# Designing a minibinder for 5-hydroxyisourate hydrolase

The target is 5-hydroxyisourate hydrolase.

Target sequence: MEYKKLSSFSLLCIASLMAFRLQVISAHLSKEMNSRPPLTTHVLDISSGVPAANMSVSLYQFTNGKWDLLKESITNTDGRCQDLTSRGSIPSGIYKLQFQTQQYFERRNTSSFFPFVEVVFNLNSQQEHYHVPLLLSPYGYSTYRGS

Starting binder: SSDRVITRRYRTPDGDVIEVTIKINPDTGDVEVHVRSTNPSADYRAIERSIEYLVKDMIQHYEPDEIDRILARVLKPILAAVAEEQERRRRRRR

Every structure and every change in binding described here is a computed prediction, and none is measured.

## Design 1

Is changing binder Met58 to Val worth pursuing for binding?

No, it is predicted to bind worse, so the starting design remains the running best. Both side chains rest against target Tyr144 from helix 1, but the shorter, branched valine probably covers the ring less well. New contacts from binder Ala46 to target Ser48 and binder Asp57 to target Tyr144 do not compensate.

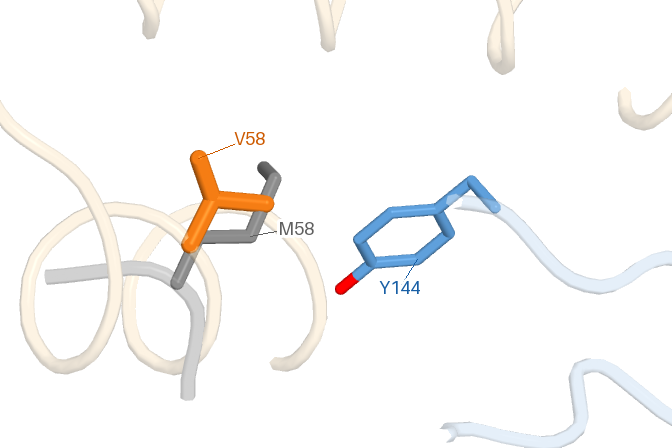
Met58 to Val, with the old side chain gray, the new one orange and target Tyr144 blue. The close-ups each come from a single predicted structure, whose polar contacts are dashed; the description keeps to bonds found in a majority of the models.

## Design 2

How would binder Val82 to Phe and Arg88 to Lys change engagement with the target?

They weaken predicted engagement. In helix 2, Val82 grazes target Ile46 and Ser47, and Arg88 lies against target Tyr139. Neither replacement keeps a steady contact, so either could be responsible.

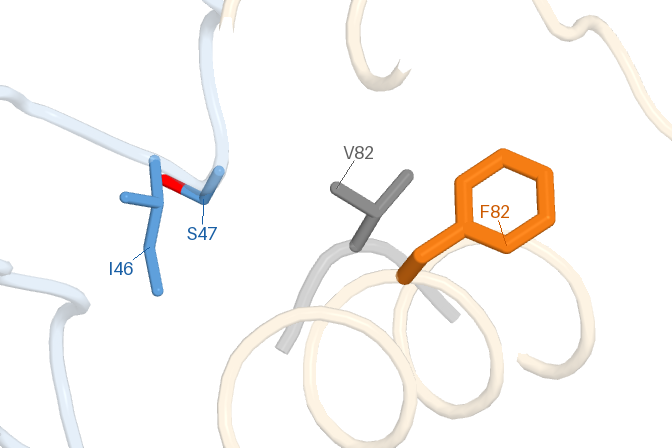
Val82 to Phe, with target Ile46 and Ser47.

## Design 3

What is the binding outcome of changing binder Ile78 to Leu?

Predicted binding is about the same. Either isomer gives target Ile46 a hydrophobic partner on helix 2, which may explain the tolerance. Binder Ala46 gains contact with target Ser48, while binder His61 and Val74 lose their packing against target His129 and Leu135, respectively. The change is not kept.

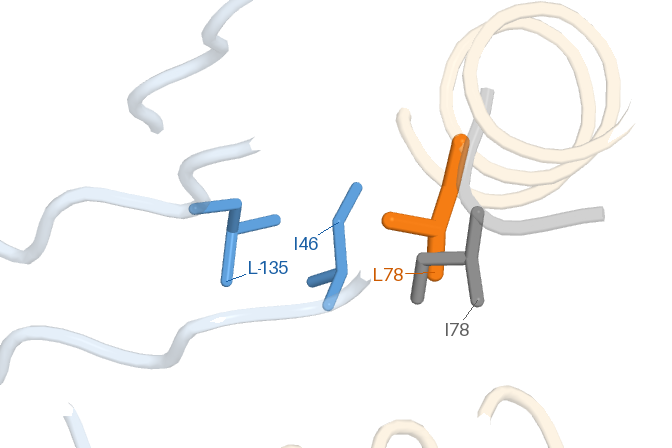
Ile78 to Leu, with target Ile46 and Leu135.

## Design 4

Is a binder with Gln60 to Phe and Arg73 to Ile worth pursuing?

No, it is expected to bind worse. The backbone of Gln60, in helix 1, hydrogen-bonds to target Arg36, which phenylalanine only brushes. Arg73, in helix 2, bonds to the backbone of target Arg145, something an isoleucine side chain cannot do. Either loss may matter.

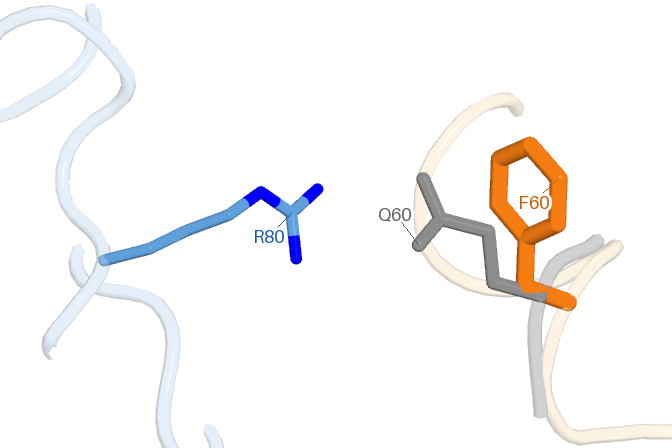
Gln60 to Phe, with target Arg80.

## Design 5

How would binder Pro26 to Asp affect engagement?

It leaves modelled engagement essentially unchanged. Neither residue holds a target contact from this loop. Binder Ala46 picks up target Ser48 and binder Arg69 hydrogen-bonds to target Ser147, without evident benefit.

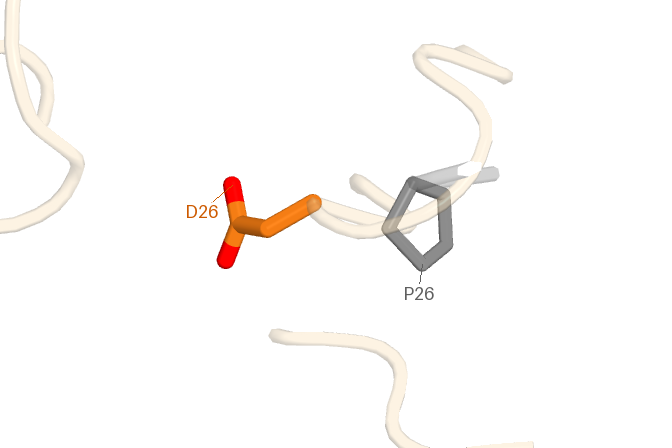
Pro26 to Asp, with no target residue near enough to draw.

## Design 6

What happens to binding when binder Glu66 changes to Leu?

Predicted binding is impaired. Glu66, in helix 2, hydrogen-bonds to the backbone of target Ser147, whereas leucine only leans on target Gly146. The bond from binder Arg73 to target Arg145 also disappears, suggesting that this end of the target needs hydrogen-bonding partners more than hydrophobic cover.

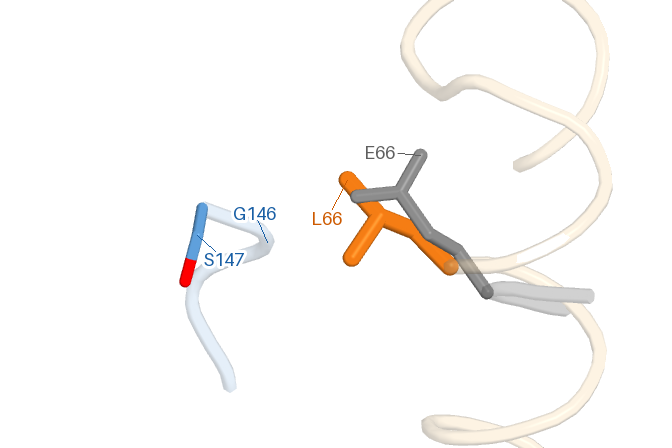
Glu66 to Leu near target Gly146 and Ser147, with the old binder overlaid on the new pose.

## Design 7

Is binder Ala46 to Tyr worth pursuing?

No, its computed binding is worse. Ala46, in helix 1, skims the target loop around Ser48. Tyrosine settles against target Ser47, but binder Arg49 loses its hydrogen bonds to the backbone of target Ser48 and Gly49, along with its packing there. The bulky ring probably disturbs this close fit.

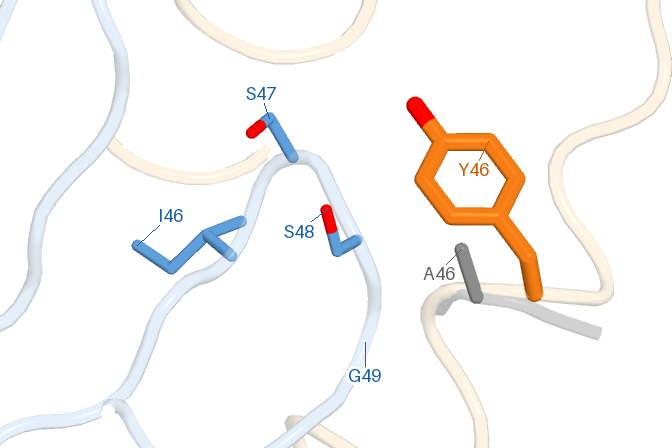
Ala46 to Tyr, with target Ile46, Ser47, Ser48 and Gly49.

## Design 8

How would binder Asp57 to Asn change engagement?

It greatly weakens predicted engagement. Asp57, in helix 1, sits against target His42 and His131, hydrogen-bonds to the latter and forms a salt bridge with target Arg80. Asparagine is similar in size but neutral, so the charge is probably important. The new design cannot be placed reliably, leaving its contacts unknown.

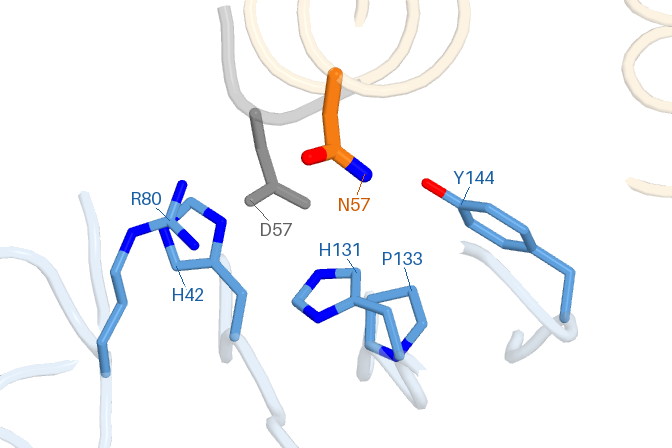
Asp57 to Asn, with target His42, Arg80, His131, Pro133 and Tyr144.

## Design 9

What is the binding outcome of binder Ala46 to Gly together with Glu66 to Lys?

Modelled binding is severely impaired. Glycine retains only a glancing touch on target Gly49 and may loosen helix 1. Lysine reverses the charge and meets target Ser147 without glutamate's hydrogen bond. Binder Arg49 and Arg73 lose their bonds to target Gly49 and Arg145, respectively, although binder Ser50, Leu54 and Asp57 gain contacts. The effects of the two changes cannot be separated.

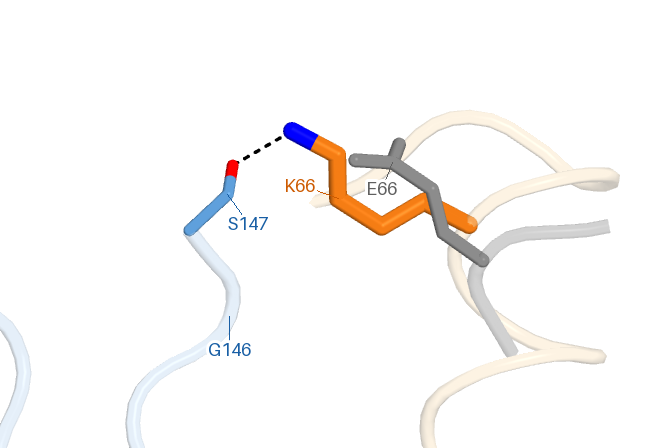
Glu66 to Lys near target Gly146 and Ser147, with the old binder overlaid on the new pose.

## Design 10

Is binder His61 to Val worth pursuing?

No, it is predicted to bind far worse. His61, in helix 1, packs against and hydrogen-bonds to target His129 and His131. Valine probably lacks the reach and polarity this patch needs, though there is no dependable model of the complex to show it.

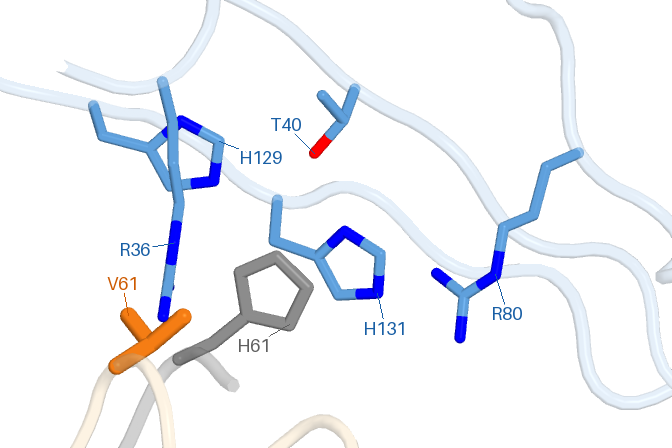
His61 to Val, with target Arg36, Thr40, Arg80, His129 and His131.

## Design 11

How would binder His61 to Glu change engagement?

It strengthens predicted engagement, and this design becomes the running best. Glutamate still hydrogen-bonds to target His129 and rests on target His131, and it adds a salt bridge to target Arg36. That charge pairing plausibly outweighs its lost hydrogen bond to His131. Meanwhile, binder Asp57 trades its contacts with target His131 for a bond to target His42, and binder Val74 leaves target Leu135.

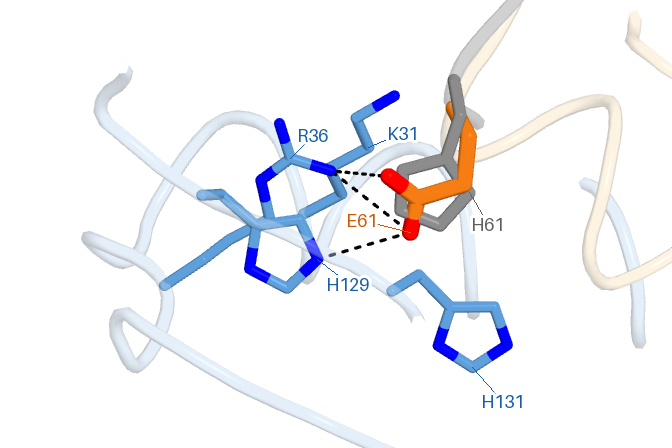
His61 to Glu near target Lys31, Arg36, His129 and His131, with the old binder overlaid on the new pose.

## Design 12

With Glu61 carried forward, what does binder Glu32 to Pro do to binding?

Computed binding is about the same, and the change is not kept. Proline often disrupts strands, but this position in strand 3 has no lasting target contact before or after. Binder Asp57 regains its hydrogen bond to target His131 without clear benefit.

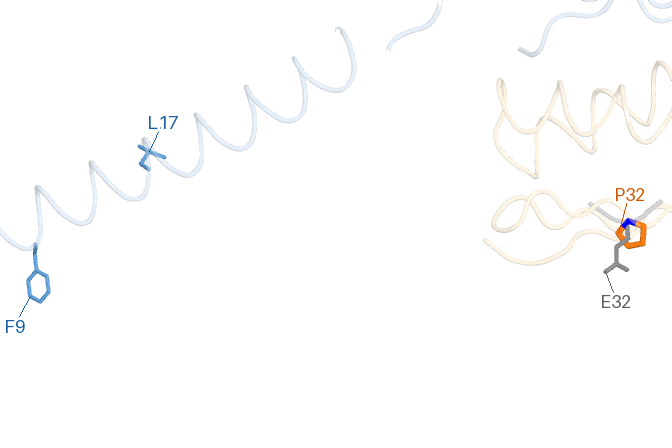
Glu32 to Pro, with target Phe9 and Leu17.

## Design 13

Is binder Val82 to Ser worth pursuing?

Not for binding, which is predicted to stay about level. Serine gives up valine's faint contact with target Ile46 and Ser47, and binder Arg88 comes away from target Tyr139. This end of helix 2 seems to contribute little through those contacts.

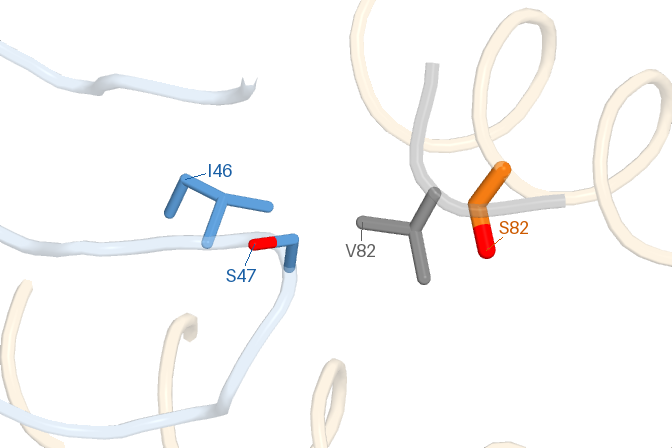
Val82 to Ser, with target Ile46 and Ser47.

## Design 14

How would binder Asn25 to Lys and Arg89 to Ile affect engagement?

They leave expected engagement much as it is, and the running best stands. Position 25, in strand 2, stays off the interface, and isoleucine loses only the light touch of Arg89, in helix 2, on target Ser47 and Ser48. Binder Asp57 again recovers its bond to target His131.

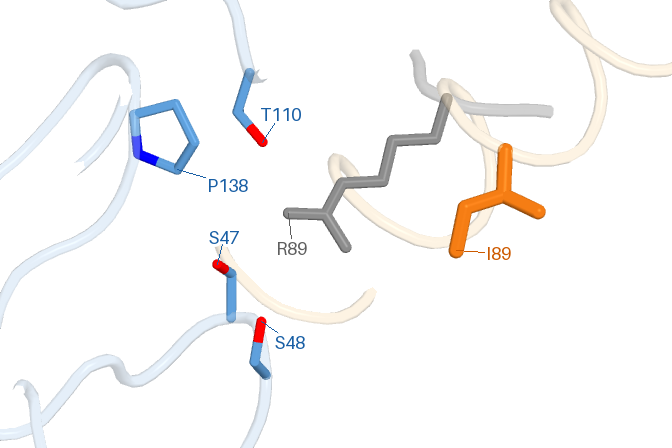
Arg89 to Ile, with target Ser47, Ser48, Thr110 and Pro138.

## Design 15

What is the binding outcome of binder Ile78 to Leu together with Ala81 to Asn?

Predicted binding improves, and both changes enter the running best. Leu78 contacts target Ile46 and Leu135 just as isoleucine does, and Asn81, also in helix 2, only grazes target Ser137, like alanine. The pose shifts, but the contacts do not explain the gain. Leu78 alone is neutral in design 3, which lacks Glu61, so neither change can take sole credit.

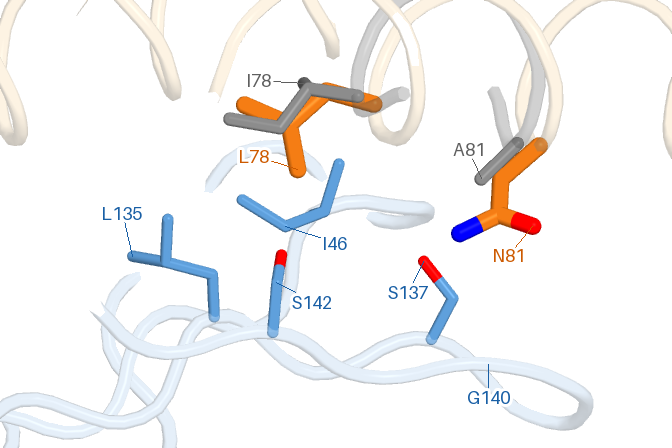
Ile78 to Leu and Ala81 to Asn, with target Ile46, Leu135, Ser137, Gly140 and Ser142.

## Design 16

Is a binder with Glu63 to Asp and Glu66 to Arg worth pursuing?

No, it is modelled to bind worse. Loop position 63 has no stable target contact either way. Glu66 lies against target Gly146 and Ser147 and hydrogen-bonds to the latter's backbone and side chain, while arginine hardly meets them. Binder Gln60 also loses target Arg36, though binder Asp57 regains target His131. Losing Glu66 is the likelier cause, given design 6, but it is not isolated here.

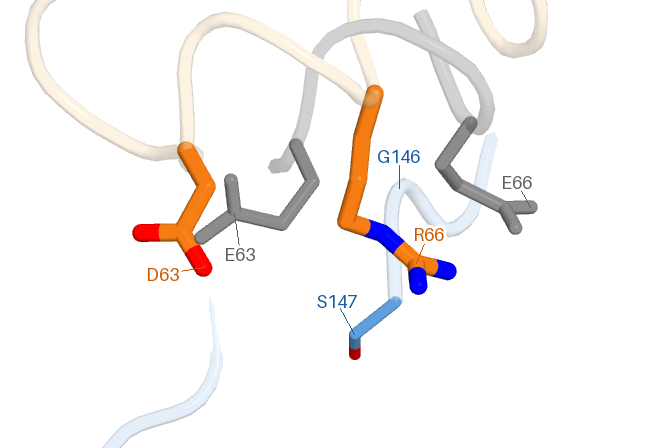
Glu66 to Arg and Glu63 to Asp, with target Gly146 and Ser147 and the old binder overlaid on the new pose.

## What does this target want from a binder?

The overall best is design 15, carrying His61 to Glu, Ile78 to Leu and Ala81 to Asn. It is predicted to bind far better than the start, with a confidently modelled interface.

Final binder: SSDRVITRRYRTPDGDVIEVTIKINPDTGDVEVHVRSTNPSADYRAIERSIEYLVKDMIQEYEPDEIDRILARVLKPLLANVAEEQERRRRRRR

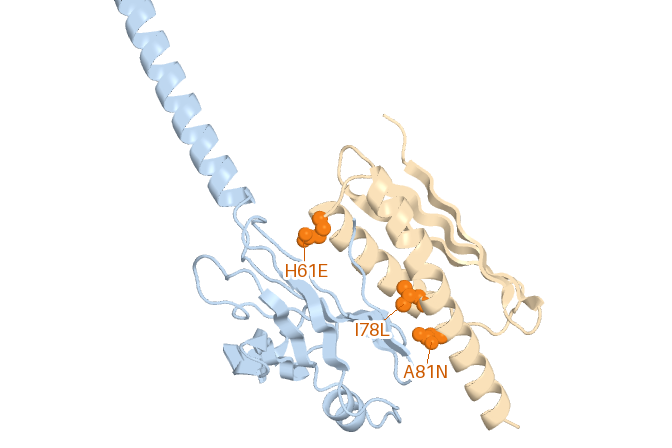
The final complex, with the target pale blue, the binder pale orange and side chains that differ from the start as orange spheres.

The predictions favor acidic side chains on helix 1, with binder Asp57 facing target His42 and Arg80, and binder Glu61 facing target Arg36, His129 and His131. They also favor hydrophobic cover. Binder Leu54, Met58, Tyr62, Ile70 and Val74 surround target Tyr144, binder Leu78 meets target Ile46 and Leu135, and binder Tyr53 lies on target Leu44 and Pro51.

Hydrogen bonds hold the target's loops. Binder Arg49 and Ser50 address the target backbone from Ile46 to Gly49, while binder Tyr62, Glu66 and Arg73 address target Arg145 to Ser147.

On the binder, the predictions argue against neutralising Asp57, putting valine at 58 or 61, placing a bulky ring at 46, or making 66 hydrophobic or, probably, positive. Changes away from the interface offer little predicted gain.